The target is a bacterial DUF2949 domain-containing protein.

Target sequence: MNNYVSREMIIYLFNVLGLDESTIELGIKLSLKNNTPLPILLWSYGMLTIEELDKLYSFLFQKMD

Starting antibody Fv, numbered sequentially along each chain: VH: QVQLVQSGAEVKKPGSSVKVSCKASGGSFRDFGISWVRQAPGQGLEWMGWIIPIIGHKNYAQKFQGRVIITADESSNTAYMELNSLKSEDTAVYYCAKLNLPNEYTISEFNFNTLDIWGQGTMVTVSS VL: DIVLTQTPLSLPVSLGDQASISCRSSQSLLRSDGNSYLHWYLQKPGQSPKLLIYKVSNRFSGVPDRFSGSGSGTDFTLKISRVEAEDLGVYFCSQGGNTSPYTFGAGTKLELK

Co-folded model of the target and the binder:
Amino acid sequence: MNNYVSREMIIYLFNVLGLDESTIELGIKLSLKNNTPLPILLWSYGMLTIEELDKLYSFLFQKMD
Amino acid sequence: QVQLVQSGAEVKKPGSSVKVSCKASGGSFRDFGISWVRQAPGQGLEWMGWIIPIIGHKNYAQKFQGRVIITADESSNTAYMELNSLKSEDTAVYYCAKLNLPNEYTISEFNFNTLDIWGQGTMVTVSS
Amino acid sequence: DIVLTQTPLSLPVSLGDQASISCRSSQSLLRSDGNSYLHWYLQKPGQSPKLLIYKVSNRFSGVPDRFSGSGSGTDFTLKISRVEAEDLGVYFCSQGGNTSPYTFGAGTKLELK
Repeated sequence: MNNYVSREMIIYLFNVLGLDESTIELGIKLSLKNNTPLPILLWSYGMLTIEELDKLYSFLFQKMD
Repeated sequence: QVQLVQSGAEVKKPGSSVKVSCKASGGSFRDFGISWVRQAPGQGLEWMGWIIPIIGHKNYAQKFQGRVIITADESSNTAYMELNSLKSEDTAVYYCAKLNLPNEYTISEFNFNTLDIWGQGTMVTVSS
Repeated sequence: DIVLTQTPLSLPVSLGDQASISCRSSQSLLRSDGNSYLHWYLQKPGQSPKLLIYKVSNRFSGVPDRFSGSGSGTDFTLKISRVEAEDLGVYFCSQGGNTSPYTFGAGTKLELK
């Protein structure tokens, strides 16, 4: 998995934060094209709130431990 | 090619607990989630909860909150459902089912969170 | 909780008949991207349930094309164009979104007259 998109990000976005399939699919395409982390890209397009972004990164940092 | 094999039938007394196992083969347990669904004799299907091991996420139906514990053991590729404080109305067949999860290669398949593969079921009878 | 109401609860047929099963949701299942997470399962006698149709109209792998699903919002239908013996059993609609708990309809028993 690359540093921009991971399976854990996708599953968290879908099963925990409740983003729609099409939103995540578009986000993945743009993230890989622009070399931008998926959570940051979705937030910048208004598809995540700042609170949701914080939750996701808190989860990801926890998995890094 | 994933298969789910459950533990055998159990007869329990009211007030006791049961723990049903669900062993996966033909795939990594971390690549999918496990949902638990029960069916009382002659009745419909009732969702109990799920576990998504790769993200450490569990969700329980409110009816079972406080009585059900769903766990997974990665080393044995086995999920477990424990139901406590059993009552006669808990008599049912208990199924585990594979929860299909998204990833960057399957996002276009559009069948996520369906229950595509089911175990054979475990009959739990609660009687005095 | 989202309640799914199936009609009829029992559907007697002759082999070769067309069959139609309705599932009605207490809340709209339509999402902002146009998807509805409404699925259909078949439980044949003595067997575990099997996935037939996902997201309203998509046939799962190996499901014959005589099965079709349709609907949107709150109103969904499963149709079988020509009933065969292996189609007999109980059909369940279900809803299960990305975060919502799953719920199932009460089932429709497809049985011989």

Nothing here is measured in a lab: every structure and every verdict on an edit comes from computer prediction.

## Mutant 1: Heavy-chain 50 and 55, light-chain 98

The edits are heavy-chain W50->S and I55->F, and light-chain N98->S. In CDR-H2, W50 grazes target N15, while I55 rests against target E8, I11 and F59. N98, in CDR-L3, lies against target F14 and G18 and hydrogen-bonds to the backbone of F14, G18 and L19.

Under these edits, predicted affinity for the target goes down. No reliable bound structure emerges. Serine may be too short to replace N98's bonds, or phenylalanine too bulky for position 55, but the effects cannot be separated. The starting design stays.

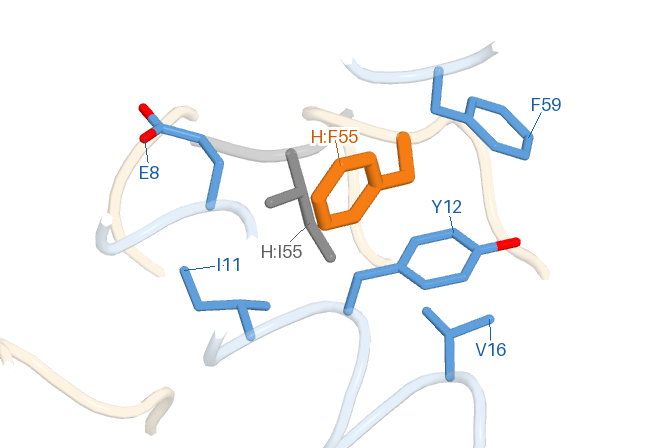
Heavy-chain I55->F near target E8, I11 and F59, with the old side chain gray, the new one orange and target residues blue. Dashes in these pictures mark polar contacts in a single prediction; the discussion ignores those that don't recur across predictions.

## Mutant 2: Heavy-chain 54 and 113, light-chain 99

The edits are heavy-chain I54->K and N113->W, and light-chain T99->M. I54 leans on target E8, and its backbone hydrogen-bonds to target K63. N113, in CDR-H3, hydrogen-bonds to target N15, and T99 touches target N15 and V16.

For binding to the target, this set is predicted to be strongly detrimental, and it is dropped. The binder's placement becomes uncertain. Larger side chains may crowd the helix around target N15, and lysine may bring unwelcome positive charge near target K63.

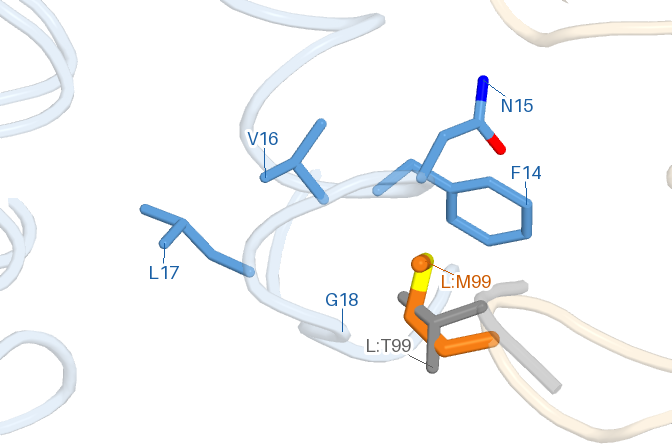
Light-chain T99->M beside target N15, V16 and G18.

## Mutant 3: Heavy-chain 55

Heavy-chain I55->R is made alone, replacing the isoleucine that sits against target E8, I11 and F59.

The edit likely disfavors complex formation, and the starting design remains ahead. No dependable complex is predicted. Arginine could in principle pair with target E8, but I11 and F59 form a hydrophobic patch that probably suits a compact, nonpolar side chain better.

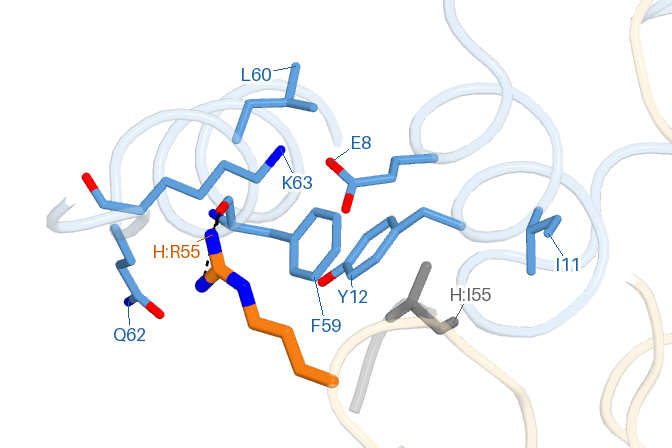
Heavy-chain I55->R among target E8, I11, F59 and K63.

## Mutant 4: Heavy-chain 112

Heavy-chain F112->L changes a CDR-H3 residue that presses against target F14.

The edit is evaluated for its effect on binding, and the computed call is favorable. Leucine keeps the contact with target F14 and also meets target E21, while light-chain R31 stops resting on target D20. A smaller side chain that is still hydrophobic may fit more easily beside the ring of F14. This becomes the best design so far.

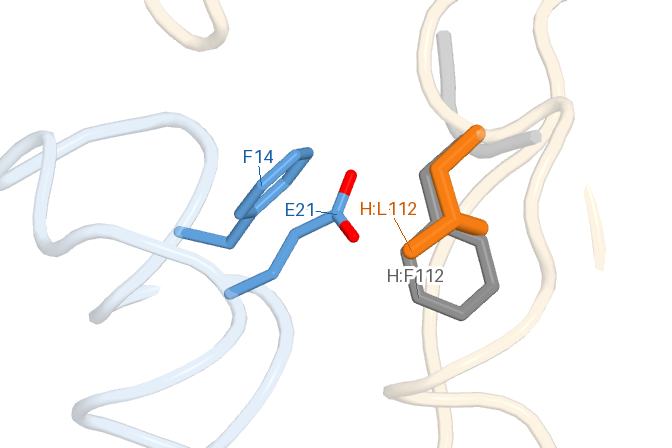
Heavy-chain F112->L with target F14 and E21.

## Mutant 5: Heavy-chain 55 and 104, light-chain 98

The edits are heavy-chain I55->W and E104->K, and light-chain N98->T. I55 covers the target's I11 and F59 patch, E104 in CDR-H3 brushes target V5, R7 and I10, and N98 bonds to the target backbone at F14, G18 and L19.

When these edits are modeled, the complex is greatly destabilized, and they are discarded. With no trustworthy structure, the blame is open. Tryptophan may overfill its site, lysine may repel target R7, and threonine lacks asparagine's amide.

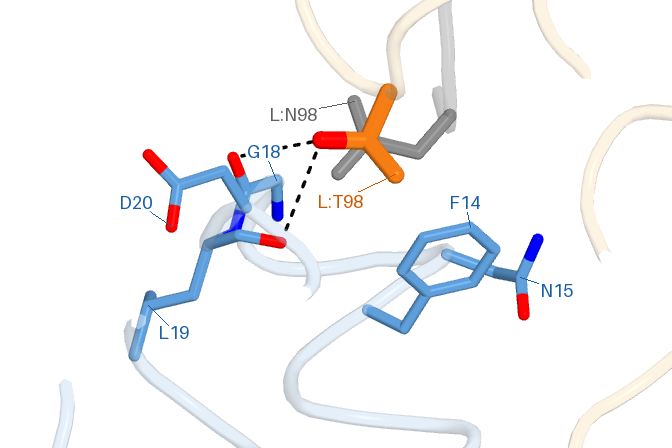
Light-chain N98->T near target F14, G18 and L19.

## Mutant 6: Heavy-chain 109

Heavy-chain E109->Y replaces a CDR-H3 glutamate that only skims target E21.

Under this edit, predicted affinity holds steady. Tyrosine makes equally light contact with target E21. Removing a negative charge near another might seem helpful, but this position is probably too peripheral to matter. The best design so far keeps E109.

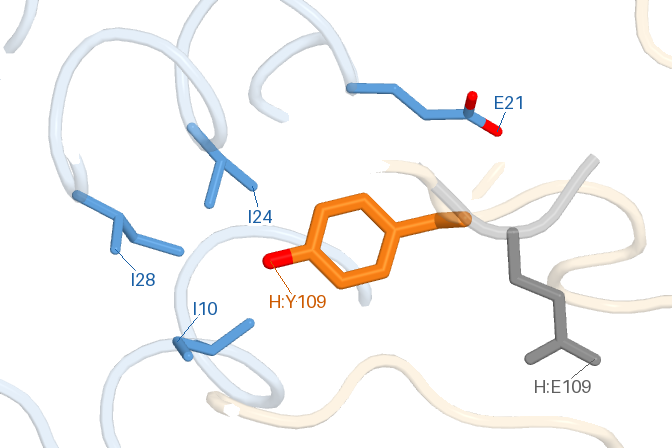
Heavy-chain E109->Y with target E21, I24 and I28.

## Mutant 7: Heavy-chain 108

Heavy-chain S108->P alters a CDR-H3 serine in glancing contact with target E25.

For binding to the target, the edit is computed to be detrimental, so serine stays. Proline sits more closely against target E25, while heavy-chain I54 loses a contact with target R7. These shifts do not clearly explain the decline, though proline's rigid backbone may restrict the loop in this design.

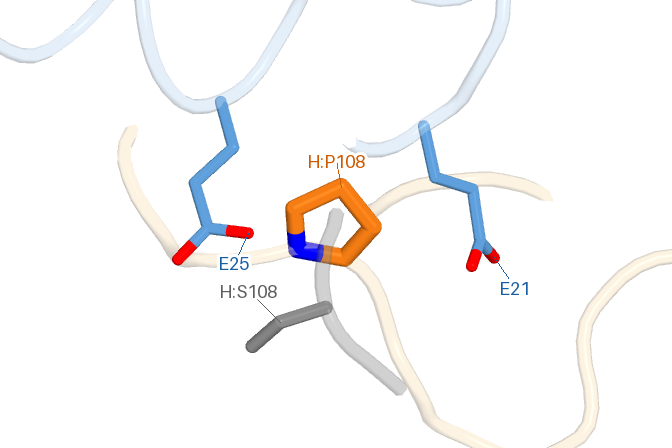
Heavy-chain S108->P near target E21 and E25.

## Mutant 8: Heavy-chain 103

Heavy-chain N103->Q lengthens a CDR-H3 side chain that lies against target R7.

The edit likely leaves complex formation unaffected, and it is not kept. Glutamine only grazes target R7 and I10, and heavy-chain I54 loses R7. Meanwhile, heavy-chain R30 gains a backbone hydrogen bond to target R7, and heavy-chain Y105 and I107 reach target V5 and F14, respectively. The gains and losses may simply cancel.

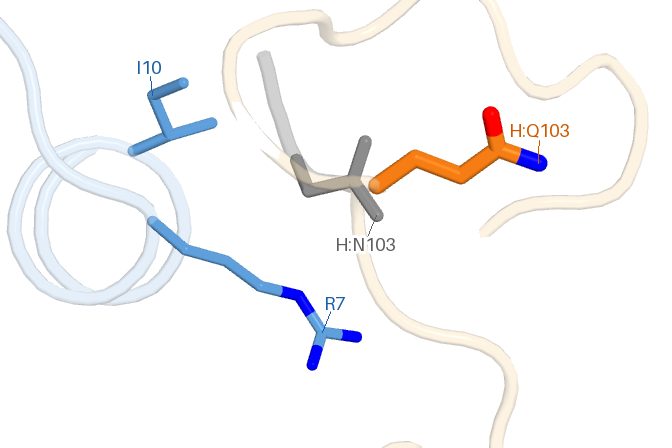
Heavy-chain N103->Q beside target R7 and I10.

## Mutant 9: Heavy-chain 30 and 102, light-chain 37

The edits are heavy-chain R30->K and P102->Y, and light-chain Y37->H. R30, in CDR-H1, is close to the similarly charged target R7. P102, in CDR-H3, nestles against target I10, I11 and F14. Y37, in CDR-L1, touches target F14 and hydrogen-bonds to target E21.

The set is evaluated for its effect on binding, and the predicted call is unfavorable. K30 and Y102 make backbone hydrogen bonds to target R7, but Y102 rests on R7 and I10, giving up I11 and F14. H37 merely brushes target D20, and heavy-chain I54 and N103 lose target R7. Poorer hydrophobic coverage and the missing bond to E21 are both plausible causes. None of the edits is kept.

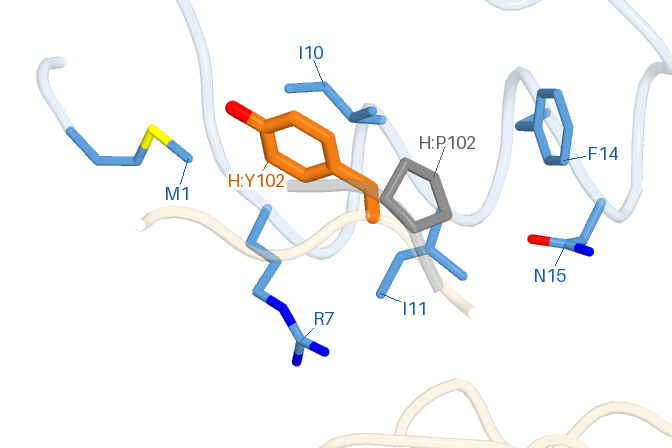
Heavy-chain P102->Y with target R7, I10, I11 and F14.

## Mutant 10: Light-chain 98

Light-chain N98->F is made alone. The asparagine bonds to the target backbone where a helix gives way to the G18 and L19 loop, and its own backbone bonds to target N15.

When this edit is modeled, the complex is destabilized. Phenylalanine still lies against target F14 and G18, but the hydrogen bonds vanish, and new contacts from light-chain R31 and S32 to target D20 do not compensate. Exposed backbone at a helix end needs polar partners, which an amide can supply and a phenyl ring cannot. That probably explains the loss, and N98 stays.

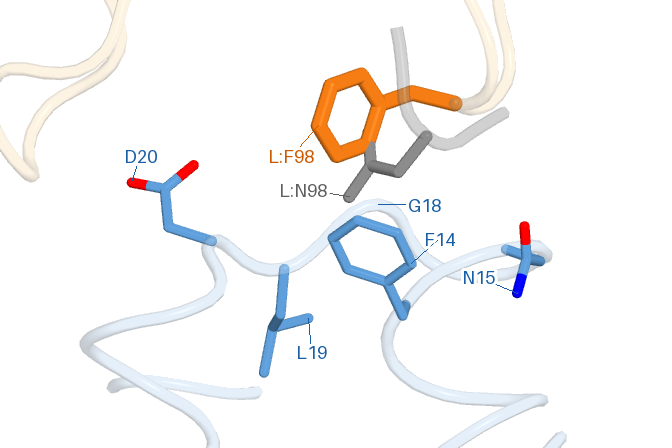
Light-chain N98->F against target F14, G18 and L19.

## Mutant 11: Heavy-chain 102, light-chain 55 and 98

The edits are heavy-chain P102->N, and light-chain K55->Y and N98->I. P102 sits on target I10, I11 and F14, K55 in CDR-L2 forms a salt bridge with target E21, and N98 bonds to the target backbone.

Under these edits, predicted affinity drops sharply, and they are set aside. No credible arrangement of the complex is found. Each could contribute: a polar group faces a hydrophobic patch, a charge pair is removed, and isoleucine's side chain cannot hydrogen-bond.

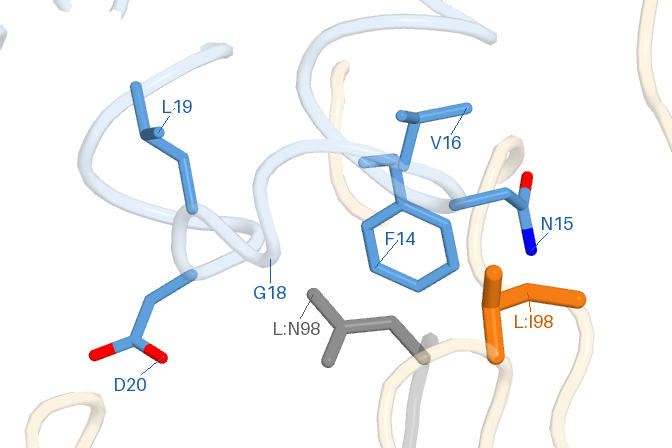
Light-chain N98->I, laid onto the earlier design's pose, near target F14, G18 and L19.

## Mutant 12: Heavy-chain 54, light-chain 33 and 99

The edits are heavy-chain I54->V, and light-chain D33->E and T99->Y. I54 now touches target R7, E8 and I11. D33, in CDR-L1, lies against target S22 and the similarly charged D20, and T99 rests on target V16.

For binding to the target, the combination is predicted to be detrimental, and it is not adopted. V54 keeps only the backbone bond to target K63. E33 hydrogen-bonds to target S22 but is close to both acidic residues, D20 and E21. Y99 trades target V16 for G18. Lost packing and added repulsion may share the cost.

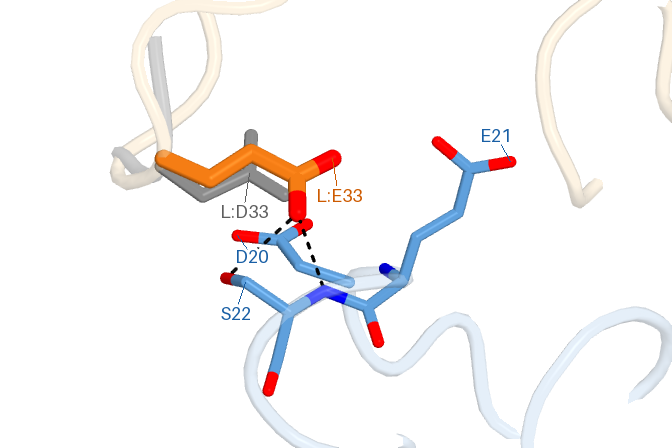
Light-chain D33->E beside target D20, E21 and S22.

## Mutant 13: Light-chain 100

Light-chain S100->G removes the side chain of a CDR-L3 residue with no consistent target contact.

The edit likely favors complex formation, and it joins the best design so far. Glycine has no consistent contact either, so contacts do not explain the gain. Its backbone freedom might help neighboring light-chain N98 and T99 settle into place.

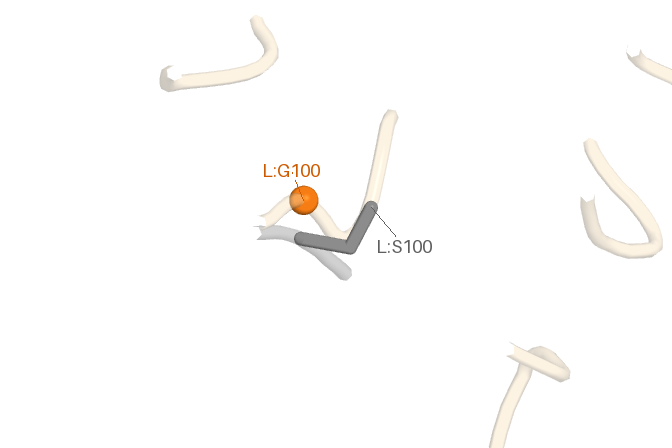
Light-chain S100->G, with no target residue close enough to be drawn.

## Mutant 14: Heavy-chain 109 and 113, light-chain 33

The edits are heavy-chain E109->Y and N113->T, and light-chain D33->V. E109 has no regular target contact here. N113 touches target F14 and hydrogen-bonds to N15. D33 lies against target D20 and S22 and bonds to the backbone of E21 and S22.

The set is evaluated for its effect on binding, and the computed call is favorable, so all three edits carry forward. Y109 remains out of contact, T113 keeps target F14 but loses the bond to N15, and V33 only skims target D20 and S22. Heavy-chain E104 gains a salt bridge with target R7. Light-chain R31 switches its salt bridge from target D20 to E21, and R31 and S32 lose their hydrogen bonds to the target loop. Less charge repulsion or a better fit at F14 could help, but this mutant cannot apportion the credit.

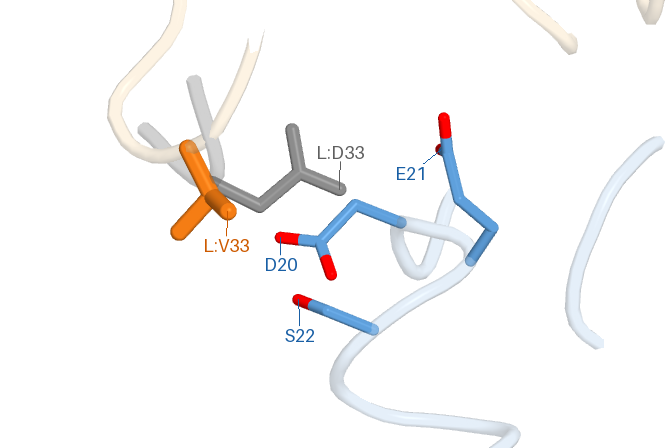
Light-chain D33->V near target D20, E21 and S22.

## Mutant 15: Heavy-chain 31, 102 and 112

The heavy-chain edits are D31->V, P102->D and L112->D. D31, in CDR-H1, forms a salt bridge with target R7. P102 covers target I10, I11 and F14, and L112 also meets F14.

When these edits are modeled, the complex is severely destabilized, and they are rejected. The binding arrangement can no longer be predicted with confidence. Burying aspartates against a hydrophobic face would strip them of water with little in return, and valine cannot pair with target R7.

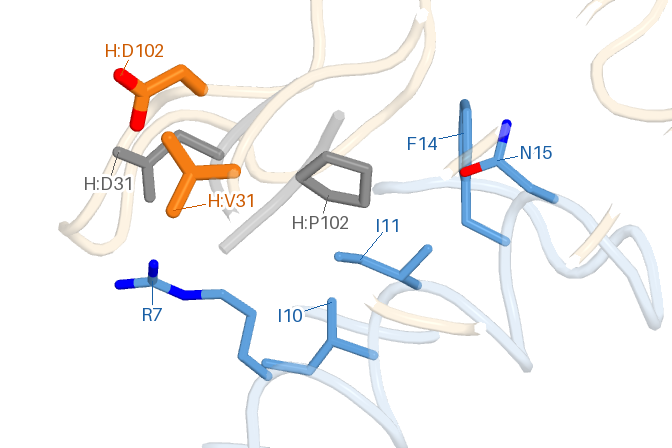
Heavy-chain P102->D and D31->V, laid onto the earlier design's pose, with target R7, I10, I11 and F14.

## Mutant 16: Light-chain 33

Light-chain V33->D restores the original residue where valine lightly touches target D20 and S22.

Under this edit, predicted affinity holds steady, and valine stays. Aspartate again bonds to the backbone of target E21 and S22, while sitting near the negative charge of D20. Light-chain R31 and S32 return to target D20, and R31 gives up E21. The two arrangements seem about equally good. Since heavy-chain E109->Y is also neutral alone, heavy-chain N113->T is the likeliest source of mutant 14's gain, although it is not tested by itself.

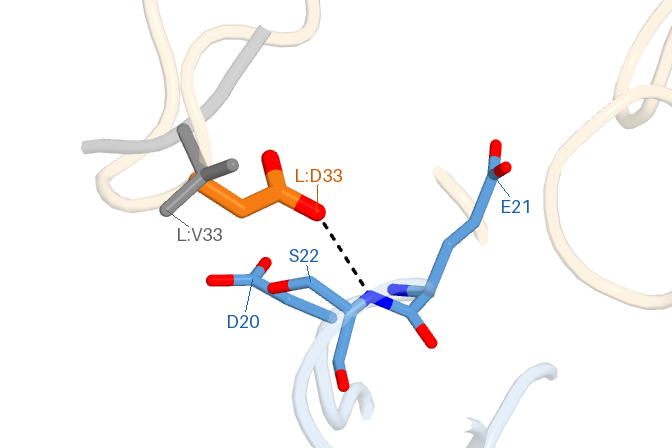
Light-chain V33->D with target D20, E21 and S22.

## Mutant 17: Heavy-chain 108

Heavy-chain S108->P is tried on the current background, where the serine has no lasting target contact.

For binding to the target, the edit is predicted to be neutral, and it is not kept. Proline also stays clear of the target. The contrast with mutant 7 suggests that its effect depends on the surrounding residues, which now include heavy-chain Y109 and T113.

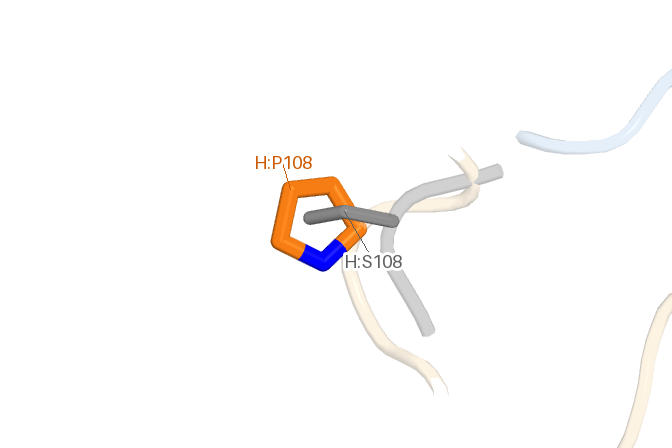
Heavy-chain S108->P, with no target residue near enough to be shown.

## The best design and what the target wants

The overall best is mutant 14, carrying heavy-chain E109->Y, F112->L and N113->T, and light-chain D33->V and S100->G. Its interface is modeled with confidence, and its predicted binding is far better than that of the starting design.

Final sequence: VH: QVQLVQSGAEVKKPGSSVKVSCKASGGSFRDFGISWVRQAPGQGLEWMGWIIPIIGHKNYAQKFQGRVIITADESSNTAYMELNSLKSEDTAVYYCAKLNLPNEYTISYFNLTTLDIWGQGTMVTVSS VL: DIVLTQTPLSLPVSLGDQASISCRSSQSLLRSVGNSYLHWYLQKPGQSPKLLIYKVSNRFSGVPDRFSGSGSGTDFTLKISRVEAEDLGVYFCSQGGNTGPYTFGAGTKLELK

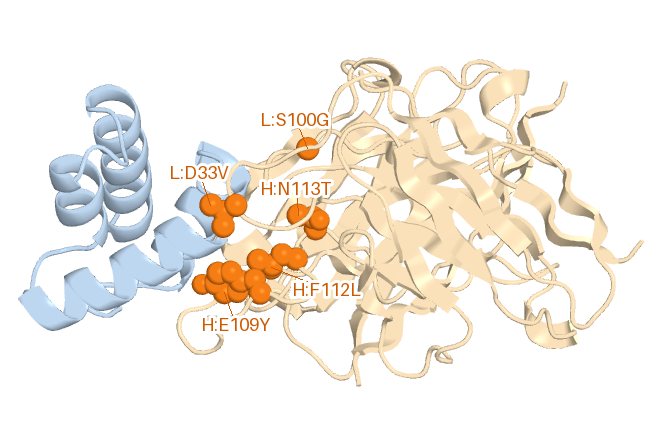
The whole final complex, with the target pale blue, the binder pale orange and the side chains that differ from the start as orange spheres.

The predictions favor compact, nonpolar side chains over the target's hydrophobic face. Heavy-chain I54, I55 and L101 gather around target I11, with I55 reaching Y12 and F59. Heavy-chain P102 covers target I10, I11 and F14, and at heavy-chain 112 leucine is preferred to phenylalanine against F14, with T113 alongside.

Where the target's helix turns into a loop, they favor the amide of light-chain N98, which bonds to the backbone of F14, G18 and L19. Around these contacts, the best design matches charges: heavy-chain D31 and E104 pair with target R7, heavy-chain R30 with target E8, and light-chain R31 and K55 with target E21, which also takes a hydrogen bond from light-chain Y37. Glycine is favored at light-chain 100, probably indirectly, while heavy-chain 103 and 109 and light-chain 33 tolerate some change.

The predictions argue against replacing light-chain N98 or heavy-chain I55 or P102, since every mutant that does so fares worse, though only N98->F and I55->R are tested alone. More tentatively, they discourage charged or bulky groups on the hydrophobic face and the removal of partners for target R7 and E21.